# Designing a minibinder against a peroxiredoxin

The target is a thioredoxin-dependent peroxiredoxin from Bacteroidota.

Target sequence: MTLQEQLKQMRNATMERMPQSIIKVFTDSIDDIRKNKLKENALQVGDYVPNMNLQDNSGDSSLLSDLIEQKFLILNFYRGGWCPYCNMELREYERLREAFNELNADIVGISAEISKLANATTNKNALSFPVLTDVDAQLMKAIGIVFKLDEASKKEFENLGMDFTKIHGNNNFELPVPAVYIINKKMEVVFVHFEEDYMTRIEPTELLHILKNNLQTEKI

Starting binder: MLSPRELFYDIDFFYKIEAAFDEYFEILENGGKITEEILEEILEKAVEDFIDFLYKNHKNSKRVKKFKKKLSPEDIQLIKNLLKDFLFGVI

The two are predicted to dock like this:
């Protein structure tokens, strides 16, 4: 079963049981992200990612450039370990990690969740690649993939038992749109997948194909 | 022994425990709020229903037979974390 098929099953099960008023809040939020053209303002192929600090599970900081040991680094921007679609995606990248490494690509997971919760995400999904905290979403804001929650979304997250002040350690109420960036050693973007609908993802096997056939000729 | 994570990702179990979440969806349908206490109670019941489902419907499975020993507190917490994803499919 492909990742996209698994995500669709989760969505369909949810749409069958969840009240339509709650579904509408989150589908309206997706439409607002599209109307605000967040995708058009995010970094694109050929742009350079700023070299910012990311925090590991111990709370230690490293520059993003220090994580690029191979030809490519895959930046998996996820919303948090509370997101089932993110967890399914992270597990698929883990399943394919050796295949990505054979193509000279490392993987990192990046979110704004505090390091304790990033560690819980790592353990929940049995991840062997680094899962890092972008404190206050500074890197993700500079990339241009962050949006502010509207008031209706804040209310529904609260009613579902979510407390973003505890998850992020701040009062910003911001989330990334899920995105996959591939950068080279120059910190240059060589691939981007940006999807406003958080229930969908690019197939990681398709990303393997792109790396194998389209990006191996990149001169670094 | 098979880890709870390995057993949970057997596709046949993934979608067969929806009844364990009836209280969660009923609270939301009535406009209620899911507190941390309520969520914990729902997840504890869902773990019990998951284990009961395994023993009733898959008792002859080699994987389920190996899973018969008492689960550690860590194993139970992992199962809760995995079950929690079904509650958050709208977000």
């Amino acid at each position: 079963m492909t990742l996209q098929e698994q995500l669709k099953q989760m969505r369909n099960a949810t749409m069958e049981r969840m009240p339509q008023s709650i579904i509408k809040v989150f589908t309206d939020s997706i439409d607002d992200i599209r109307k605000n053209k967040l995708k058009e303002n995010a970094l694109q192929v050929g742009d350079y990612v700023p070299n910012m600090n990311l925090q590991d599970n111990s709370g230690d900081s490293s520059l993003l450039s220090d994580l690029i040991e191979q030809k490519f680094l895959i930046l998996n921007f996820y919303r948090g370990g509370w997101c089932p679609y993110c967890n399914m995606e992270l597990r698929e990248y883990e399943r394919l990690r050796e295949a990505f490494n054979e193509l000279n690509a490392d993987i990192v997971g990046i979110s704004a969740e505090i390091s304790k919760l990033a560690n819980a995400t790592t353990n929940k999904n049995a991840l062997s690649f680094p899962v890092l905290t972008d404190v206050d979403a500074q890197l993700m804001k500079a990339i241009g993939i962050v949006f502010k929650l509207d008031e209706a979304s804040k209310k529904e997250f609260e009613n579902l038992g979510m407390d973003f002040t505890k998850i992020h350690g701040n009062n910003n109420f911001e989330l990334p749109v899920p995105a996959v960036y591939i950068i080279n050693k120059k910190m240059e973007v060589v691939f981007v997948h940006f999807e406003e609908d958080y229930m969908t993802r690019i197939e990681p096997t398709e990303l393997l194909h792109i790396l194998k056939n389209n990006l191996q000729t990149e001169k670094i | 022994m098979l880890s709870p994570r390995e057993l949970f990702y057997d596709i046949d179990f993934f979608y067969k425990i929806e009844a364990a979440f009836d209280e969660y969806f009923e609270i939301l349908e009535n406009g209620g709020k899911i507190t941390e206490e309520i969520l914990e109670e729902i997840l504890e019941k869902a773990v019990e229903d998951f284990i009961d489902f395994l023993y009733k419907n898959h008792k002859n499975s080699k994987r389920v037979k190996k899973f018969k020993k008492k689960l550690s507190p860590e194993d139970i917490q992992l199962i809760k974390n995995l079950l929690k994803d079904f509650l958050f499919g709208v977000i």

All structures and outcomes here are computational predictions, untested by experiment.

## Binder helices 2 and 5

Trial 1 makes the binder change Asp85Glu. The aspartate rests against target Pro84, hydrogen-bonds to target Asn87 and forms a salt bridge with target Lys124. Predicted affinity is far lower, and no reliable binding pose emerges. The charge is unchanged, so the extra length probably fits poorly in this setting.

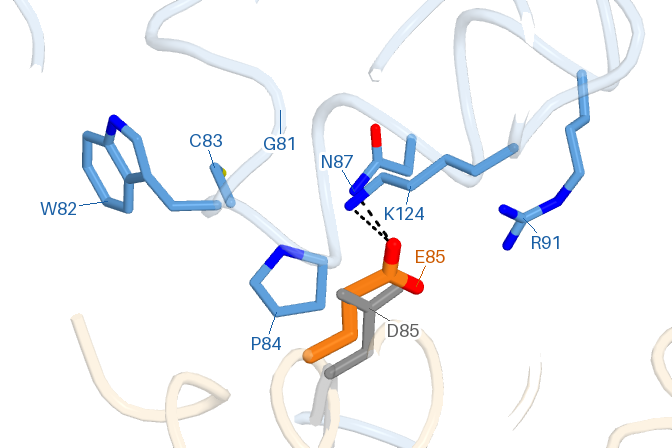
Asp85Glu near target Pro84, Asn87 and Lys124, with the old side chain gray, the new one orange and target residues blue. Throughout, dashed lines are the polar contacts of just the one model drawn; the text goes by what most predictions agree on, which may be fewer bonds.

Trial 2 returns to the start with Leu28Ala and Glu29Pro. Leu28 nestles among target Met18, Pro19, Ile22 and Leu160, while Glu29 grazes that proline. The result is a far poorer predicted binder, with no dependable placement. Lost hydrophobic contact and a helix distorted by proline could both contribute.

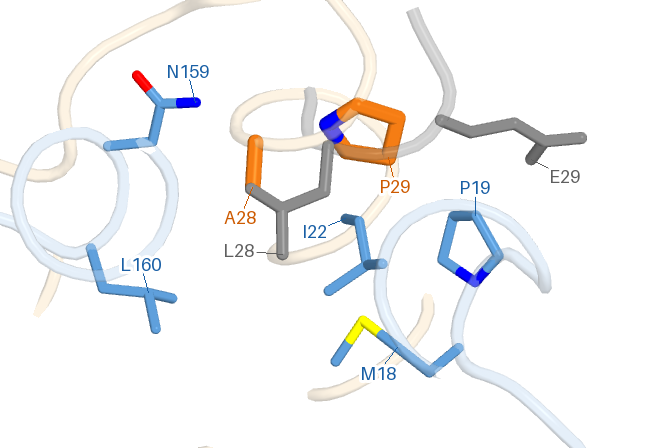
Leu28Ala and Glu29Pro beside target Met18, Pro19, Ile22 and Leu160.

Trial 3 pairs Lys33Ala with Asp85Ser. Lys33 touches target Asn159 and forms a salt bridge with target Glu158; Asp85 meets target Pro84, Asn87 and Lys124. The modelled interaction gets much weaker, and the pose is uncertain. Removing charged partners may explain this, though neither change is isolated.

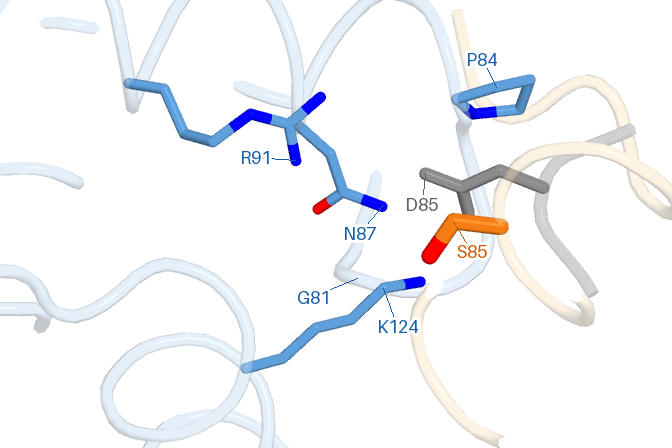
Asp85Ser, overlaid on the earlier pose, near target Pro84, Asn87 and Lys124.

Trial 4 combines Asp85Glu with Phe25Gln, replacing a ring that lies against target Arg17 and Met18. Predicted affinity is about the same, so the start remains the current lead. Gln25 hydrogen-bonds to the backbone of target Arg17, and Glu85 pairs with target Arg91. Gln25 apparently offsets the cost seen in trial 1: a change's effect can depend on the rest of the binder.

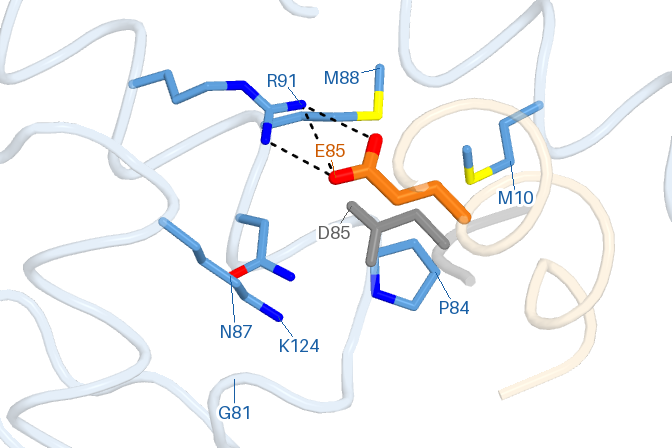
Asp85Glu among target Pro84, Asn87, Arg91 and Lys124.

Trial 5 tries Glu18Trp and Leu28Gly. Binder Glu18 only brushes target Ala13 and Arg17, whereas Leu28 covers the patch around target Ile22. This is a much poorer predicted binder, with no trustworthy pose. Glycine probably uncovers the patch and loosens the helix, although the bulky tryptophan may also interfere.

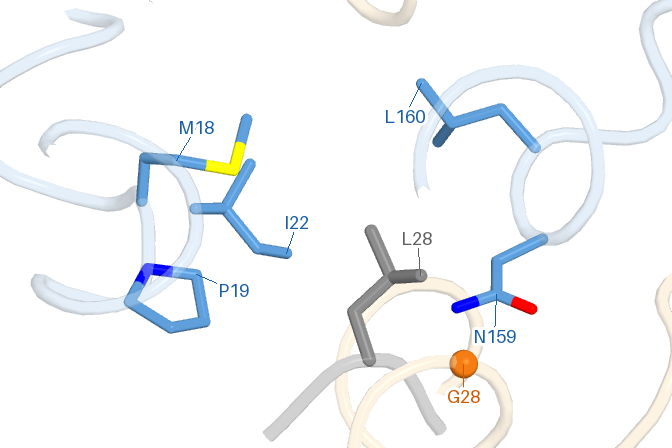
Leu28Gly facing target Met18, Pro19, Ile22 and Leu160.

Trial 6 makes Leu28Ala alone, at that same patch. The modelled interaction gets weaker. Alanine scarcely reaches target Met18, Pro19 and Ile22 and loses target Leu160, suggesting that it is too small. The steeper fall in trial 2 implies an added cost from Glu29Pro.

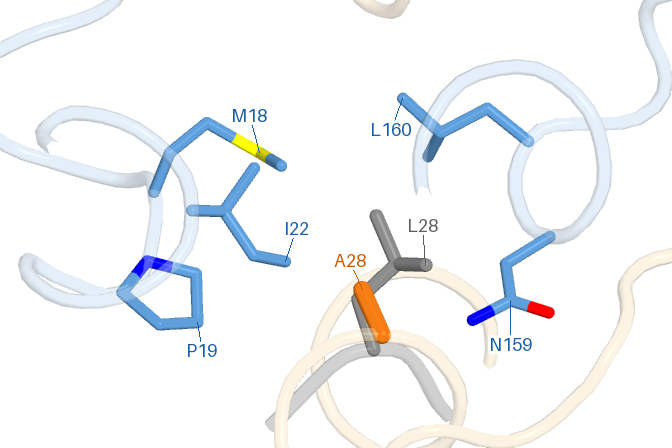
Leu28Ala opposite target Met18, Pro19, Ile22 and Leu160.

## Helix 1 and the binder's C-terminal end

Trial 7 introduces Asp12Phe, where the aspartate has no lasting target contact. Predicted affinity is higher, and this becomes the current lead. Phe12 makes no lasting contact either, so its own contacts do not explain the gain. Binder Phe13 now meets target Met10, and binder Arg5 lies against target Arg91 despite their like charges, so helix 1 may have shifted.

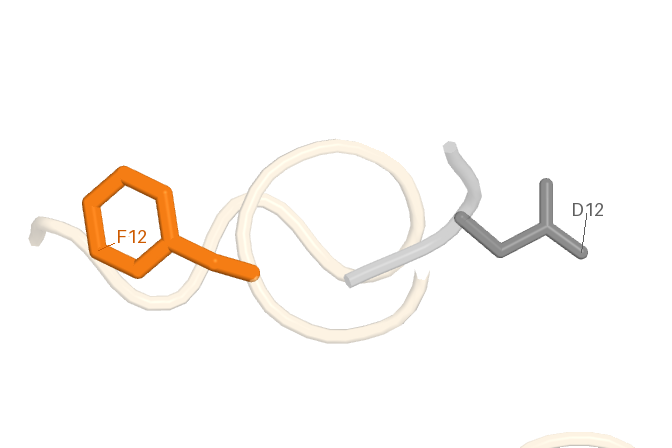
Asp12Phe, with the old binder overlaid on the new pose and no target residue near enough to draw.

Trial 8 adds Gly89Asp and Ile91Val. The backbone of Gly89 hydrogen-bonds to target Tyr85, and Ile91 sits among target Phe26, Trp82, Phe157, Leu160 and Met162. Predicted affinity is much lower, and the binder cannot be placed reliably. A charge in nonpolar surroundings and an underfilled pocket are both plausible causes.

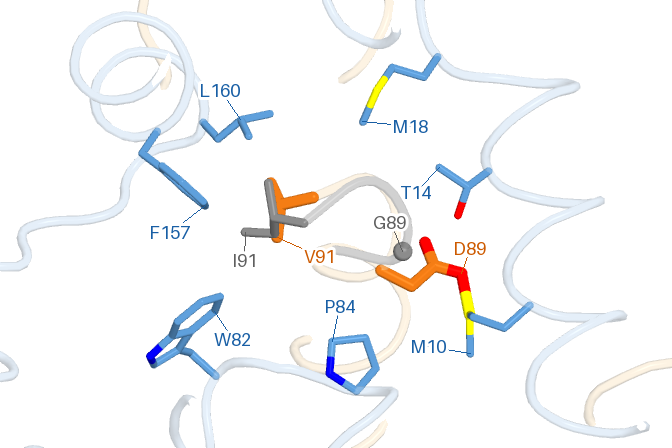
Gly89Asp and Ile91Val near target Met10, Trp82, Phe157 and Leu160.

Trial 9 brings Phe13Val and Asp22Glu. Phe13 contacts target Gln9, Met10 and Ala13, and Asp22 forms a salt bridge with target Arg17. The variant is a poorer predicted binder. Val13 retains only target Gln9, and Glu22 loses the bridge despite keeping the charge. Either loss could matter.

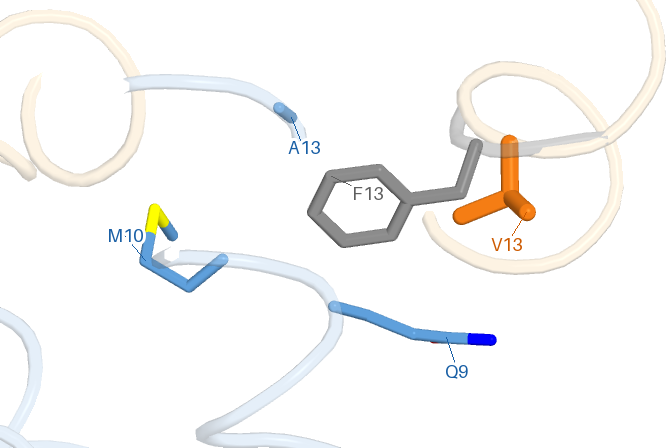
Phe13Val beside target Gln9, Met10 and Ala13.

Trial 10 makes Arg5Glu and Gly89Ala. Arg5 lies against target Arg91 and hydrogen-bonds to the backbone of target Lys124; Gly89 offers only its backbone bond to target Tyr85. The modelled interaction gets stronger, and both changes join Phe12 in the current lead. Glu5 forms a salt bridge with target Arg91, while Ala89 keeps the backbone bond and tucks against target Met10, Thr14 and Tyr85. Turning repulsion into attraction and filling a small gap may both help.

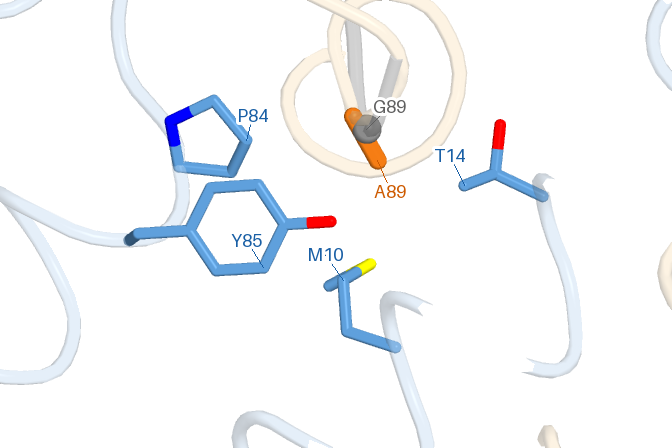
Gly89Ala among target Met10, Thr14, Pro84 and Tyr85.

## Around target Met10, Arg17 and Met18

Trial 11 combines Phe25Tyr and Phe86Gln. Phe25 leans on target Arg17 and Met18, and Phe86 on target Met10 and Ala13. The result is a better predicted binder, and both changes are carried forward. Tyr25 keeps the same partners, Gln86 touches target Met10 and hydrogen-bonds to its backbone, and binder Glu18 gains a salt bridge with target Arg17. The added polar contacts may account for the gain, but neither change can be credited alone.

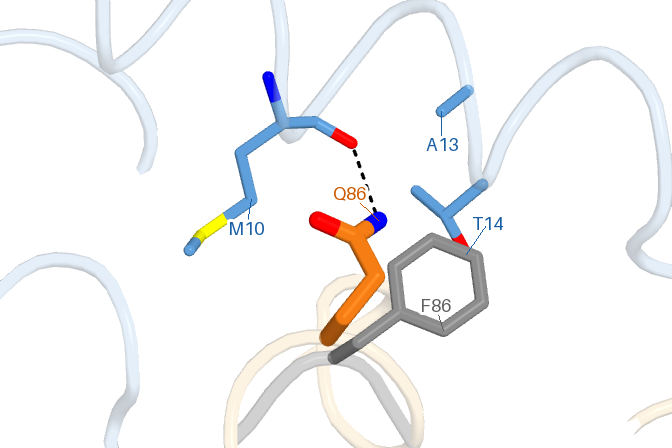
Phe86Gln next to target Met10, Ala13 and Thr14.

Trial 12 tests Leu28Val, where leucine spans target Met18, Pro19, Ile22 and Leu160. Predicted affinity is essentially unchanged, and the current lead keeps leucine. Valine still contacts target Met18 and Pro19, so it seems to supply enough nonpolar bulk where alanine does not.

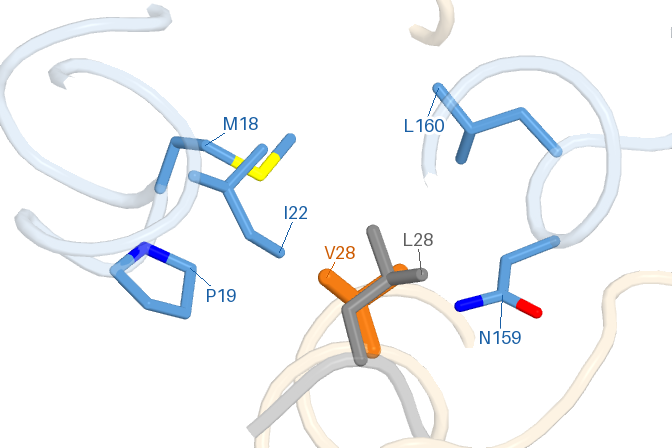
Leu28Val beside target Met18, Pro19, Ile22 and Leu160.

Trial 13 makes Phe13Leu, replacing a ring that now touches target Gln9 and Ala13. The modelled interaction holds about steady, and the change is not kept. Leucine reaches only target Gln9, which suggests that contact with target Ala13 is dispensable.

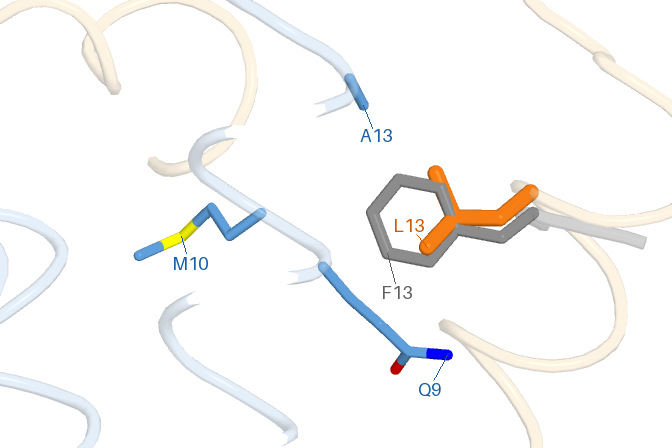
Phe13Leu near target Gln9, Met10 and Ala13.

Trial 14 tries Phe13Tyr at that same site, together with Val90Tyr. Val90 contacts target Met18, Ile23 and Phe26, and its backbone hydrogen-bonds to target Tyr198. Predicted affinity is similar, so the current lead stands. Tyr13 keeps the old contacts. Tyr90 trades target Ile23 for target Ile22 and Leu160, while binder Leu28 loses target Pro19 and Leu160, so gains and losses may cancel.

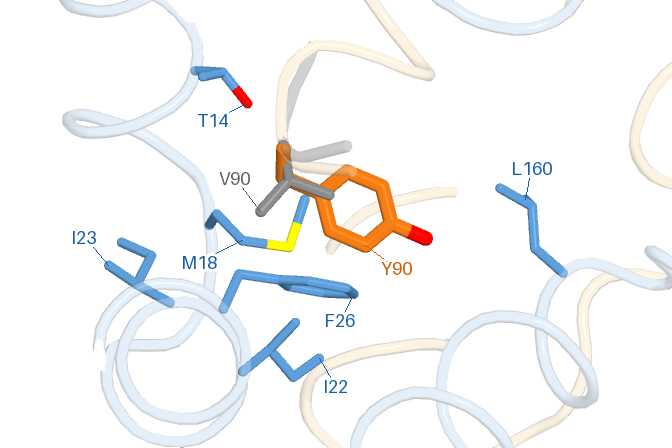
Val90Tyr among target Met18, Ile22, Ile23, Phe26 and Leu160.

## Binder helices 1 and 2

Trial 15 applies Asp22Ala to a salt-bridge partner of target Arg17. The modelled interaction gets weaker, and Ala22 has no persistent target contact. Together with trial 9, this suggests that the bridge matters and depends on aspartate's length as well as its charge.

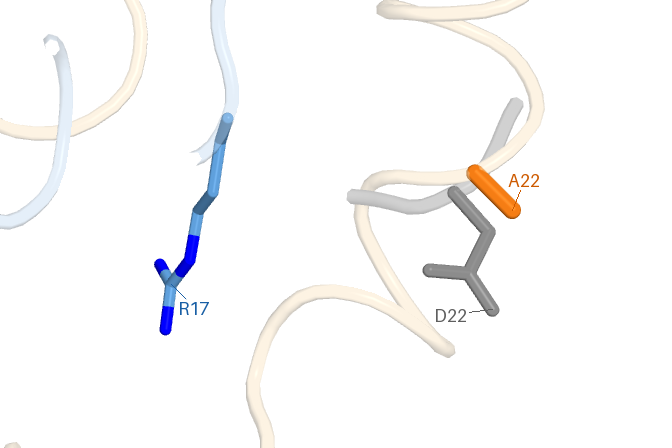
Asp22Ala opposite target Arg17.

Trial 16 pairs Tyr24Val with Tyr25Phe. Tyr24 rests on target Leu160, and Tyr25 on target Arg17 and Met18. Predicted affinity is far lower. Val24 loses steady contact, while Phe25 keeps its partners and adds target Pro19. Elsewhere, binder Glu5 loses its bridge to target Arg91. Since earlier leads tolerate Phe25, losing Tyr24 is the likelier cause, though it is not tested alone.

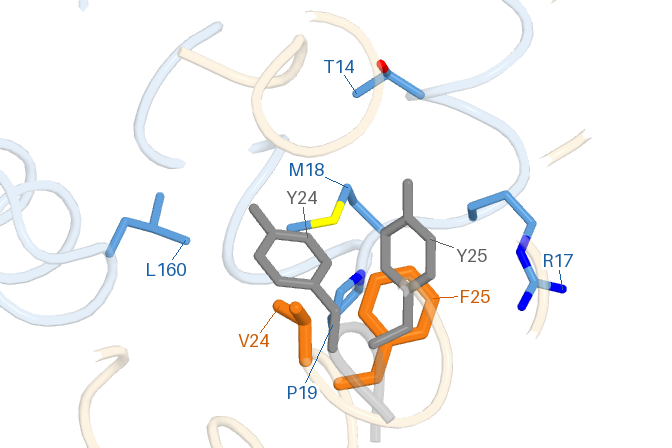
Tyr24Val and Tyr25Phe near target Arg17, Met18, Pro19 and Leu160.

Trial 17 makes Tyr9Thr and Glu29Met. Tyr9 lies against target Met10 and Met88, and Glu29 against target Pro19. This gives a poorer predicted binder. Met29 keeps the proline contact, but Thr9 merely skims target Gln9, so the missing aromatic ring is the more likely explanation.

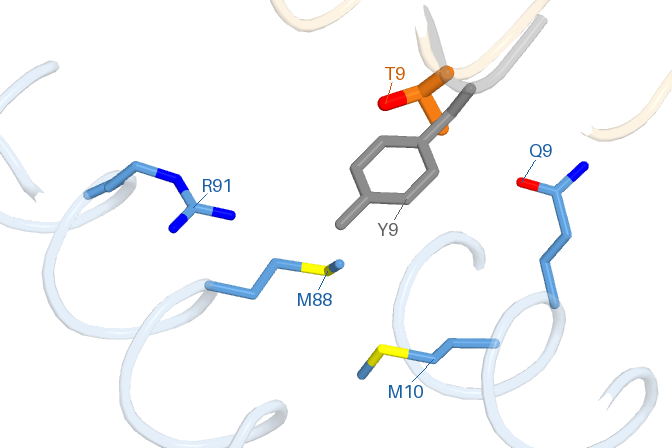
Tyr9Thr near target Gln9, Met10, Met88 and Arg91.

## The whole interface

The best design comes from trial 11 and carries Arg5Glu, Asp12Phe, Phe25Tyr, Phe86Gln and Gly89Ala. It is a far better predicted binder than the start, and its interface is modelled with confidence.

Final binder: MLSPEELFYDIFFFYKIEAAFDEYYEILENGGKITEEILEEILEKAVEDFIDFLYKNHKNSKRVKKFKKKLSPEDIQLIKNLLKDQLFAVI

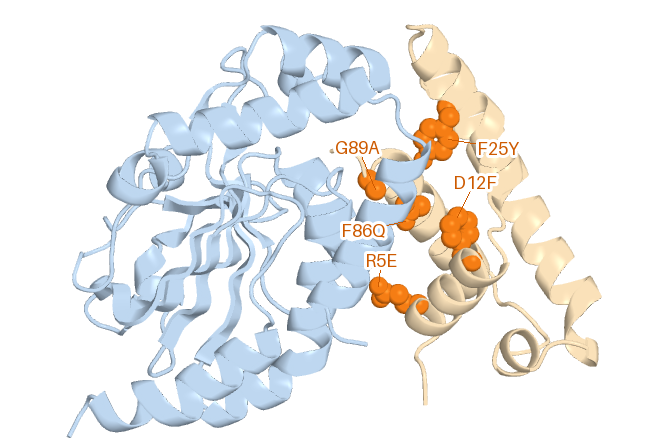
The final complex, with the target pale blue, the binder pale orange and side chains that differ from the start as orange spheres.

The predictions favor a hydrophobic center. Binder Ile91 occupies the pocket around target Phe26, Trp82 and Phe157, with Val90 alongside and a small Ala89 against target Met10 and Thr14. Binder position 28 suits leucine or valine. Aromatic rings appear useful at binder positions 9 and 24, whereas position 13 accepts phenylalanine, leucine or tyrosine.

Around this center, they favor acidic partners for the target's arginines: binder Asp22 for Arg17, and probably binder Glu5 for Arg91. Aspartate is the safest choice tried at binder position 85. Binder Tyr25 and Gln86 are favored as a pair, and Phe12 seems to help indirectly.

The predictions argue against alanine or glycine at binder position 28, proline at 29, losing the salt bridge at 22, and combining a charge at 89 with a shorter side chain at 91.